Editing a nanobody against a DUF1398 protein

The target was a DUF1398 domain-containing protein from Alphaproteobacteria, possibly a single domain of it.

Target sequence: MTEEQKAVALACLRGAEDDSIAFPDGVGRLLAAGFERYAIDYARATAFYYLPSGESVELSANRIDAVIGERLDVIALRAAITEAQANGPDYSYARFSMKAMTAGCAGYLVSFSGRRALYWGRTGETHVEHFPD

Starting nanobody, numbered sequentially along the chain: QVQLQESGGGSVQAGGSLKLSCAASGRSISRLVIGWFRQAPGQDREFVATITPGGITYYADSVKGRFTISRDNAKNTGYLQMNSLKPEDTAVYYCAATGLLFGGDDDGYPYWGQGTQVTVSS

The two are predicted to dock like this:
């Protein structure tokens, strides 16, 4: 993995965390740099960015001050996703993350090759959001 | 809240061009993806094109090379330039906006315009 690719991953992570880069633009930059997927682990406050080769980089993410619910509440999780889609004046990545965690989301993976986001909980329960065709 | 209003639709002969506009009001679109969808009578609504806040574009295969999506954040407006139009492009064209790319089909877009008719005669 080149230093340029690592710099793109870091810039996208920090831009998401301070709401300076919209999620769709972060996806576009990661794709252009050759990444195939990335993942967030809330308990570890860590982000992972993967190339198709299997190479990866691990970055420290901001810790979200919320408890991860014991079970995955898909209704509550989808409500948080709906708020992100609306991007209202109170929306932020941190607020989305707090709501997702309270709904039982322990982490998520965004796969560009798979055209989906996978949210997973502490019990192994999952919820998949597919990208529009 | 965002209100979207399409304009620029109409009738044109095959091979012609039209430019659609999507004027937004209520708030800035600077953080939103702008999408264009279309629906022909008796058919499901289909994706046409999207443009991100940062200007990254995606197109349906059926329109690649013929349609160009763009945006002007200062004017709070999105555009769809449609060239080399075919009778198959006849549909109601809808502008939509979202803060997120995924969420499946048109249910990932909370904001929609009322649509503008495009008719391409052979």
């Amino acid at each position: 993995m080149t230093e340029e690719q690592k710099a793109v991953a870091l810039a996208c992570l920090r831009g998401a965390e301070d709401d300076s880069i919209a999620f769709p633009d972060g996806v576009g930059r990661l794709l252009a740099a050759g990444f195939e997927r990335y993942a967030i682990d809330y308990a570890r406050a860590t982000a992972f960015y993967y190339l198709p080769s299997g190479e990866s980089v691990e970055l420290s993410a901001n810790r979200i001050d919320a408890v991860i619910g014991e079970r995955l509440d898909v209704i509550a999780l989808r409500a948080a996703i709906t708020e992100a889609q609306a991007n209202g004046p109170d929306y932020s990545y941190a607020r989305f993350s707090m709501k997702a965690m309270t709904a039982g989301c322990a982490g998520y993976l965004v796969s560009f090759s798979g055209r989906r986001a996978l949210y997973w909980g502490r019990t192994g329960e999952t919820h998949v959001e597919h990208f529009p065709d | 809240q965002v209100q979207l209003q399409e304009s620029g639709g109409g009738s044109v002969q095959a091979g012609g061009s039209l430019k659609l506009s999507c004027a937004a009001s209520g708030r800035s679109i600077s953080r939103l993806v702008i999408g264009w969808f279309r629906q022909a009578p008796g058919q499901d609504r289909e994706f046409v094109a999207t443009i991100t806040p940062g200007g990254i574009t995606y197109y349906a295969d059926s329109v690649k090379g013929r349609f160009t999506i763009s945006r002007d954040n200062a004017k709070n407006t999105g555009y769809l330039q449609m060239n080399s139009l075919k009778p198959e492009d006849t549909a109601v064209y809808y502008c939509a906006a979202t803060g997120l790319l995924f969420g499946g089909d048109d249910d990932g877009y909370p904001y929609w315009g009322q649509g503008t008719q495009v008719t391409v005669s052979s």

All structures and binding effects here are model predictions, and experiments might show something different.

We began with R31N/G55N/Y111I. Binder R31 had grazed target A22 and N87, binder G55 had grazed target D25, and binder Y111 had rested against target A86, hydrogen bonding to its backbone. The combination was a large predicted loss for binding. No reliable pose emerged, and with three edits at once we could not assign the blame.

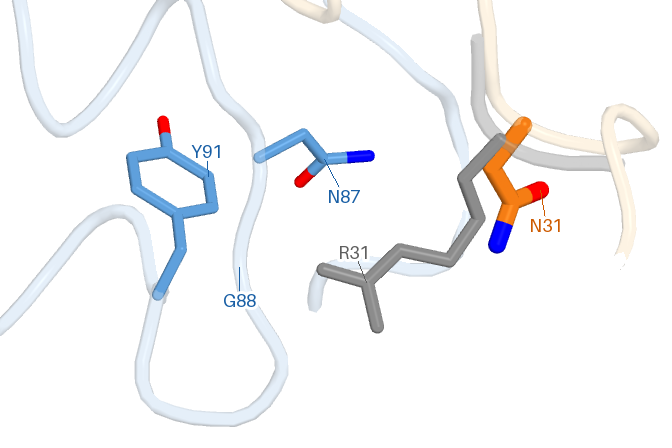
R31N near target N87, G88 and Y91, with the old side chain in gray, the new one in orange and target residues in blue. These views use one predicted model apiece and draw its polar contacts as dashes; the description keeps to bonds found in a majority of the models.

Next came G103F in CDR3, where the glycine had shared a backbone hydrogen bond with target H130. In this variant, predicted recognition of the target was about equal to that of the starting design, which remained our working design. The phenylalanine only brushed target L31, R115 and P132, and the hydrogen bond disappeared. Binder D105 gained contact with target P132 while binder F102 lost target A117, so the changes may have offset each other.

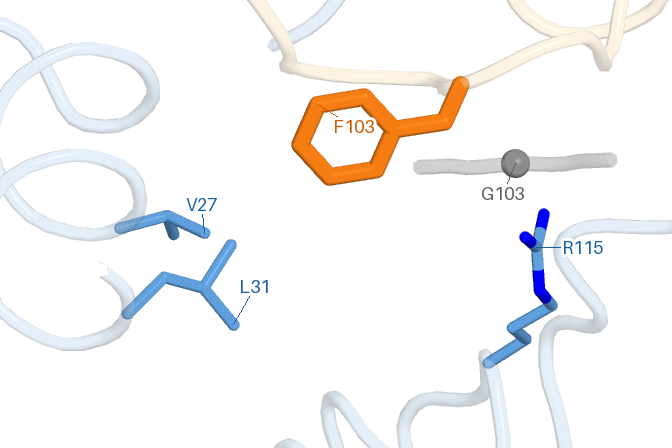
G103F near target V27, L31 and R115, with the old binder laid onto the new pose.

Y111E changed only the CDR3 tyrosine that lay against target A86. This edit was expected to weaken the complex greatly, and it left no trustworthy pose. A charged carboxylate was probably a poor substitute for a ring that could both cover the alanine and donate a hydrogen bond to its backbone.

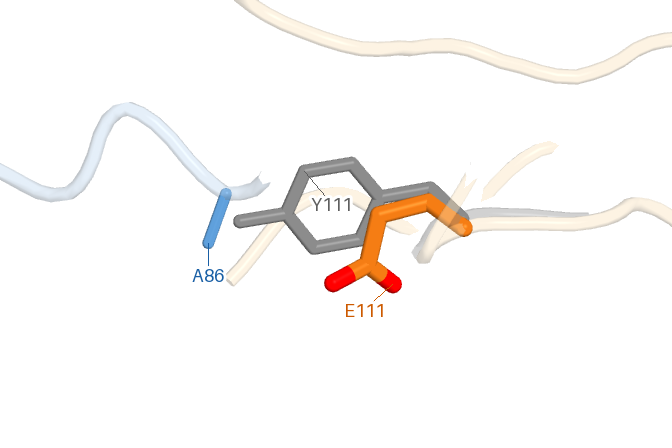
Y111E near target A86, with the variant laid onto the earlier design's pose.

We then tried L101M/G104N/Y111L. Binder L101 had lain against target P24, binder G104 had skimmed target H130 and P132, and binder Y111 had held target A86. With these edits introduced, the predicted affinity fell, and the binder's placement became uncertain. Every variant lacking Y111 had now fared worse, suggesting that aliphatic side chains could not replace it either, although those had come with other edits.

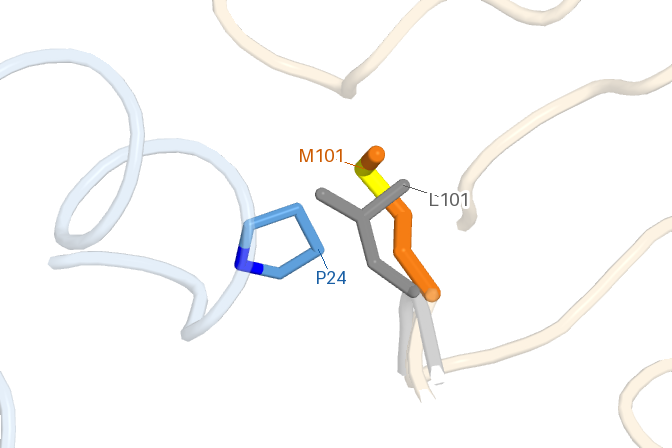
L101M near target P24.

T52R took us to CDR2, where the threonine had touched target P24 and hydrogen bonded to target D25. It was a large predicted loss for binding, with no dependable pose. An arginine near an aspartate might have looked attractive, but this long, charged side chain probably could not fit so close to the target's helix.

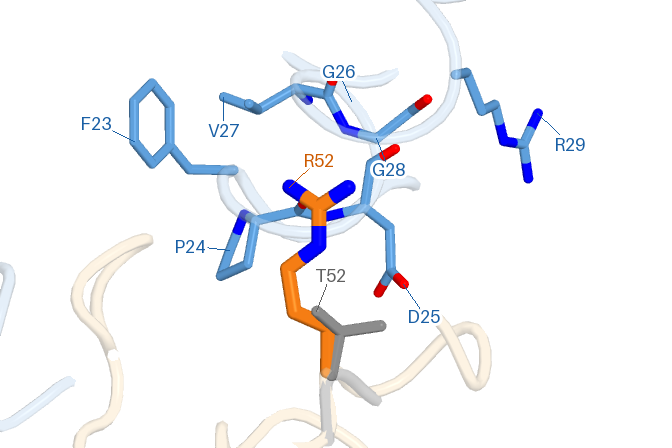
T52R beside target F23 through R29, with the variant laid onto the earlier design's pose.

L100D replaced a CDR3 leucine nestled against target F23, A84 and Q85. In this variant, modelled recognition was poorer than in the working design, and the pose was unresolved. The likely cost was that of placing a charge against a largely nonpolar patch.

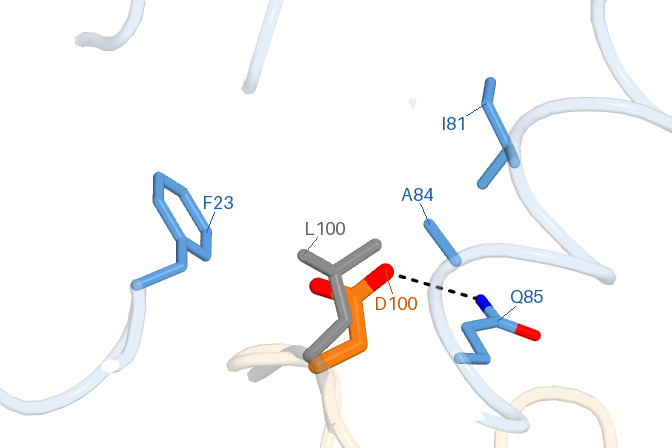
L100D near target F23, I81, A84 and Q85.

Further along CDR3 came F102T/G103N/D105M. Binder F102 had contacted target F23, A117, E129 and F131, binder G103 had bonded to the backbone of target H130, and binder D105 had just reached target P132. The combination was expected to leave the complex about as strong as before, and we did not keep it. The threonine and methionine both settled on target P132, the asparagine made only glancing contacts, and binder L101 reached target V27. This stretch seemed able to trade one set of contacts for another.

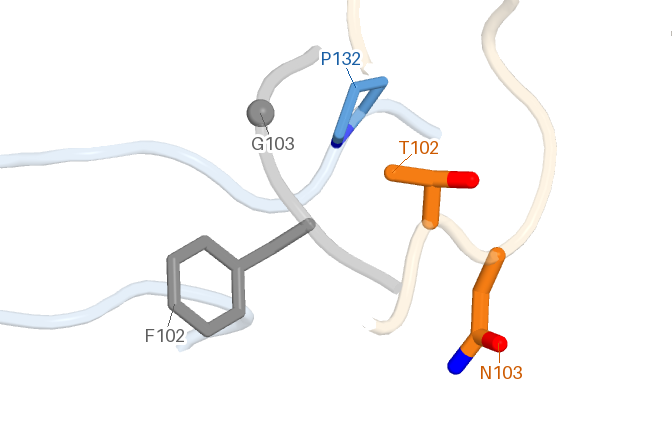
F102T/G103N near target P132, with the old binder laid onto the new pose.

P53Y changed a CDR2 proline that had sat against target A22 and D25. With it introduced, the predicted affinity fell sharply, and no credible pose remained. The tyrosine may have been too large for the space, or the loop may have needed proline's rigidity.

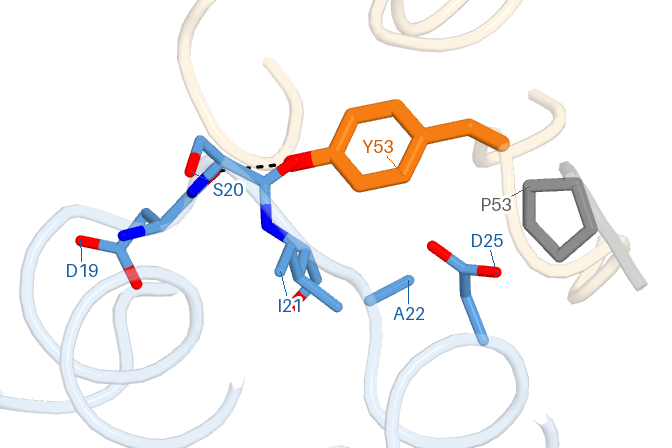
P53Y near target D19, S20, I21, A22 and D25.

L101W changed the CDR3 leucine whose one partner had been target P24. It was a predicted gain for binding and became the working design. The tryptophan kept target P24 and also reached V27 and P132. Its broad ring probably helped by bridging nonpolar groups on the target's helix and its C-terminal loop.

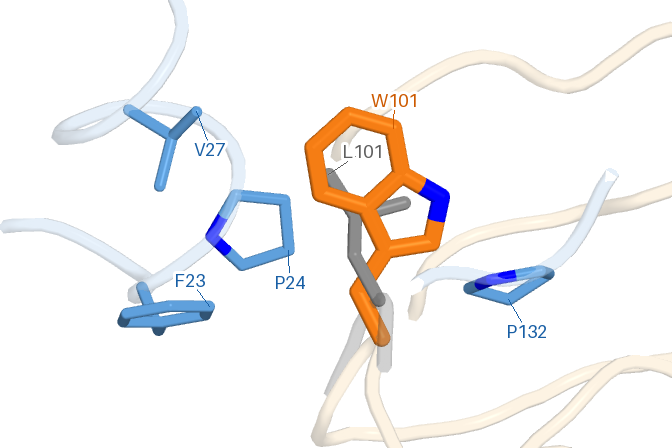
L101W near target F23, P24, V27 and P132.

On that background, L100G removed the side chain that met target F23, A84 and Q85. Predicted recognition was poorer than in the working design. The glycine made only faint contact, and binder P53 lost target A22. Together with the aspartate result, this suggested that the patch needed filling with nonpolar bulk.

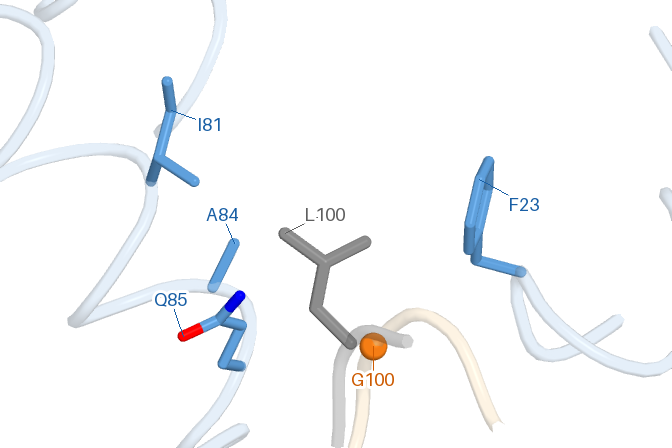
L100G near target F23, I81, A84 and Q85.

G54Y altered the CDR2 glycine whose backbone had hydrogen bonded to target D25. The edit was expected to weaken the complex. The tyrosine kept that bond and added contact with the aspartate, but binder P53 lost target A22, and binder R31 swapped its hydrogen bond from target N87 to the backbone of D19. The contacts did not clearly explain the loss, though the loop may have needed glycine's flexibility.

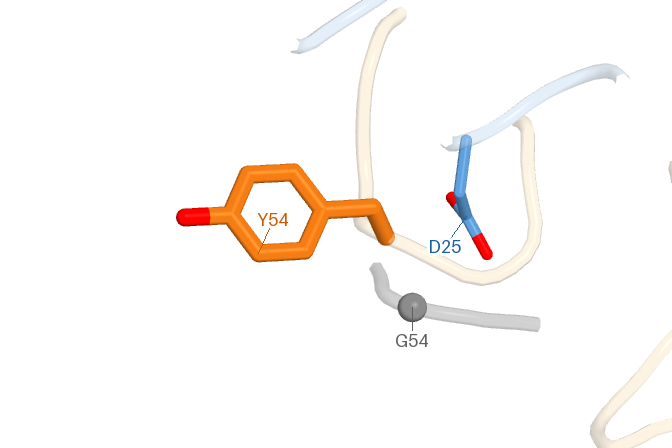
G54Y near target D25.

Then came G108Y, at a CDR3 glycine that had only skimmed target Q85. With it introduced, the computed affinity fell. The tyrosine bonded to the backbone of target H130 and leaned on P132, but binder W101 came away from target P24. The new ring may have gained its contacts by displacing a more useful one.

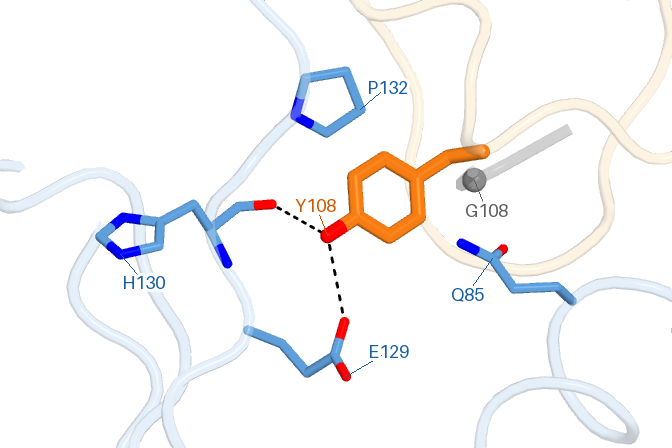
G108Y near target Q85, E129, H130 and P132.

P110Y replaced a CDR3 proline that rested on target Q85 in the working design. It was a predicted gain for binding, and we carried it forward alongside L101W. The tyrosine lay across target T82, Q85 and A86, and the backbone of binder G103 gained a hydrogen bond to target Q85. Covering more of this helix apparently outweighed the loss of hydrogen bonds from binder R27 and R31 to target N87.

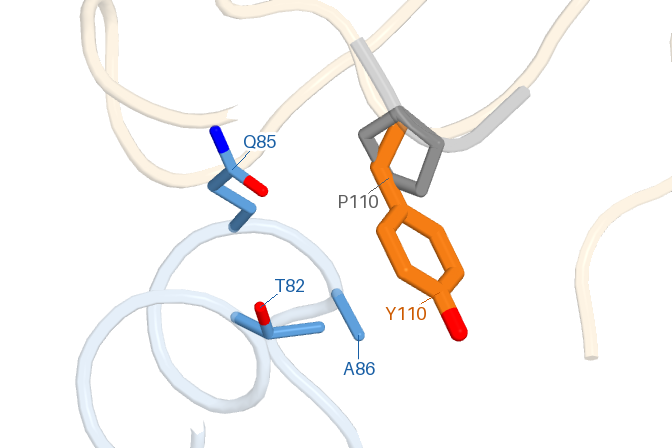
P110Y near target T82, Q85 and A86.

Next was L100G/D105G/G108W. Binder L100 had filled the patch at target F23, A84 and Q85, while binder D105 and G108 had lightly touched target R78 and Q85, respectively. Predicted recognition was far poorer than in the working design. Both new glycines made little contact, and the new tryptophan found target P132. Binder W101 slid from target P24 to F23, which binder F102 lost. Removing the leucine and adding bulk nearby could both have unsettled the loop.

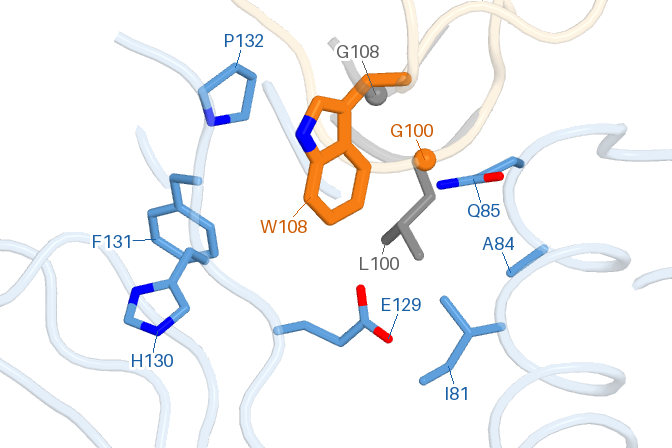
L100G/G108W near target I81, A84, Q85 and E129 through P132.

G108W was then tried alone, again replacing the glycine beside target Q85. It was expected to weaken the complex greatly. The tryptophan met target E129 and F131 and bonded to the backbone of H130, while binder F102 lost target A117, E129 and its hydrogen bond to Q85. Like tyrosine here, it seemed to compete with the loop's existing aromatic residues.

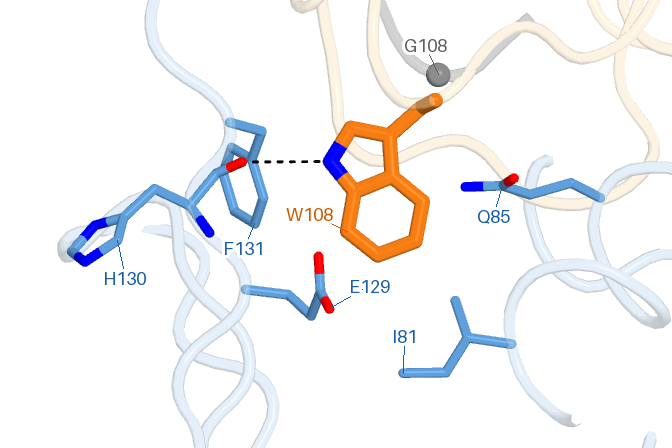
G108W near target I81, Q85, E129, H130 and F131.

T52R/L100N/D107I followed. Binder T52 had engaged target P24 and D25, binder L100 had covered target F23, A84 and Q85, and binder D107 had grazed target P132. With these edits introduced, the predicted affinity fell steeply, and no convincing pose was found. This fitted the earlier results for arginine at 52 and for losing the leucine at 100, but told us little about D107I.

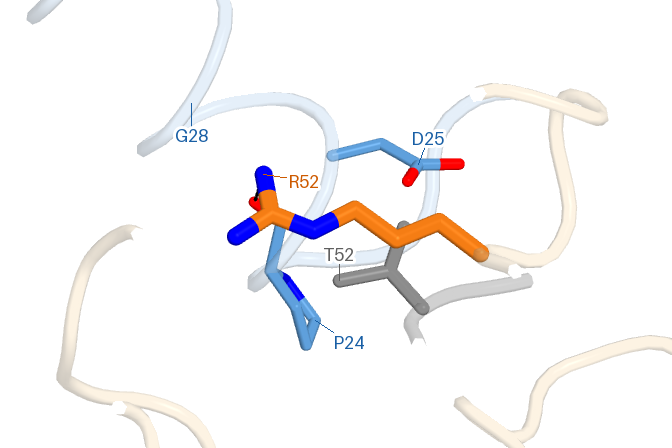
T52R near target P24, D25 and G28.

We then tried T52L/G99Y/G108S. Binder T52 had the same two partners, binder G99 had shared a backbone hydrogen bond with target Q85, and binder G108 had skimmed that glutamine. The combination was a predicted gain for binding and became the working design. The pose shifted. The tyrosine kept the backbone bond, added a hydrogen bond to the backbone of target F23, and contacted target A22, F23, P24, A84, Q85, N87 and Y91. The leucine stayed on target P24 without bonding to D25, and the serine met target P132. Elsewhere, binder R31 gained target D19 and A22, while binder I56 lost target G28 and binder T98 and F102 lost their bonds to target Q85. Filling the space between the two helices was a plausible benefit, but the three edits shared the result.

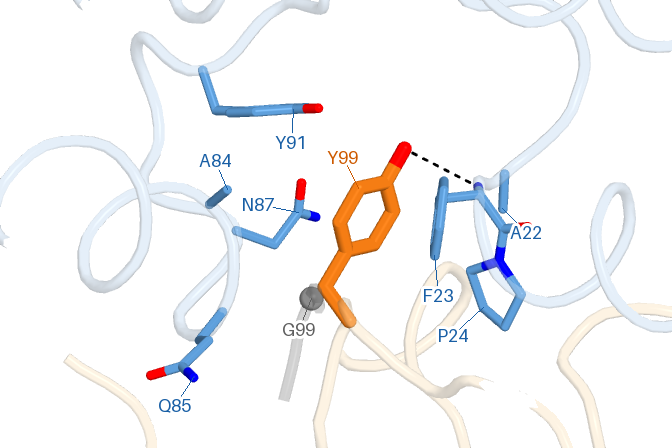
G99Y near target A22, F23, P24, A84, Q85, N87 and Y91.

Y99N changed only that tyrosine, which had spanned the site from target F23 to Y91. Predicted recognition was far poorer than in the working design. The asparagine kept the backbone bond to target Q85, bonded to the backbone of A84 and touched N87, but lost A22, F23, P24 and Y91. Binder D106 and S108 also lost contacts with the target's C-terminal loop. This suggested that the ring was central to the shifted pose, and that hydrogen bonds alone could not replace it.

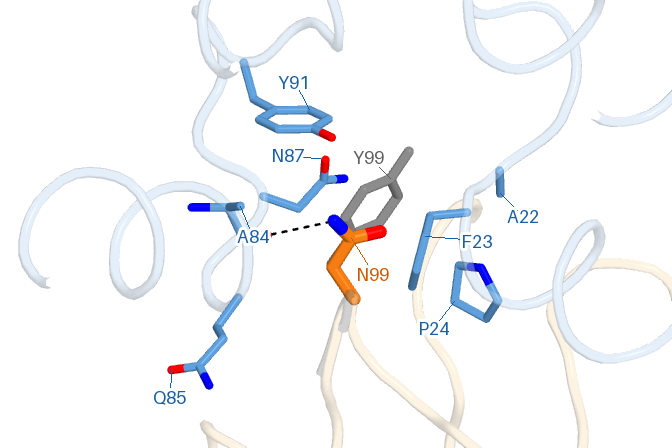
Y99N near target A22, F23, P24, A84, Q85, N87 and Y91.

The best design overall therefore carried T52L/G99Y/L101W/G108S/P110Y. It had a confidently modelled interface and was predicted to bind far better than the start.

Final nanobody: QVQLQESGGGSVQAGGSLKLSCAASGRSISRLVIGWFRQAPGQDREFVATILPGGITYYADSVKGRFTISRDNAKNTGYLQMNSLKPEDTAVYYCAATYLWFGGDDDSYYYWGQGTQVTVSS

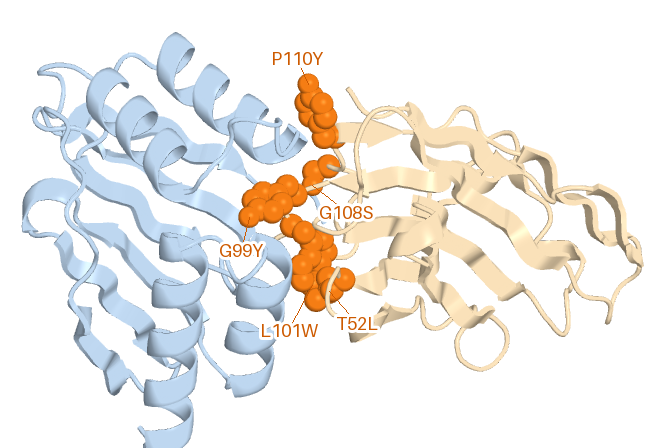
The whole final complex, with the target in pale blue, the binder in pale orange and side chains that differ from the start as orange spheres.

So what did this target want? The predictions favored a CDR3 that covered the nonpolar surface on and between two target helices. That meant tyrosine at binder position 99 between target F23 and Y91, leucine at 100 against target F23 and A84, tryptophan at 101 over target P24 and V27, tyrosine at 110 along target T82, Q85 and A86, and tyrosine at 111 on target A86. Binder positions 102, 103 and 105 appeared more forgiving. Binder R27 and R31 flanked the site with hydrogen bonds to the target's backbone, and binder D106 formed a salt bridge with target R115, though none of these was tested alone.

Against target A22, P24 and D25, the predictions favored a compact CDR2, with threonine or leucine at binder position 52, proline at 53 and glycine at 54. They disfavored arginine at 52, tyrosine at 53 or 54, asparagine at 99, a charge or a gap at 100, loss of the tyrosine at 111, and aromatic rings at 108, where glycine or serine fitted. Added bulk appeared to help where it filled open surface, and to hurt where it displaced contacts the binder already had.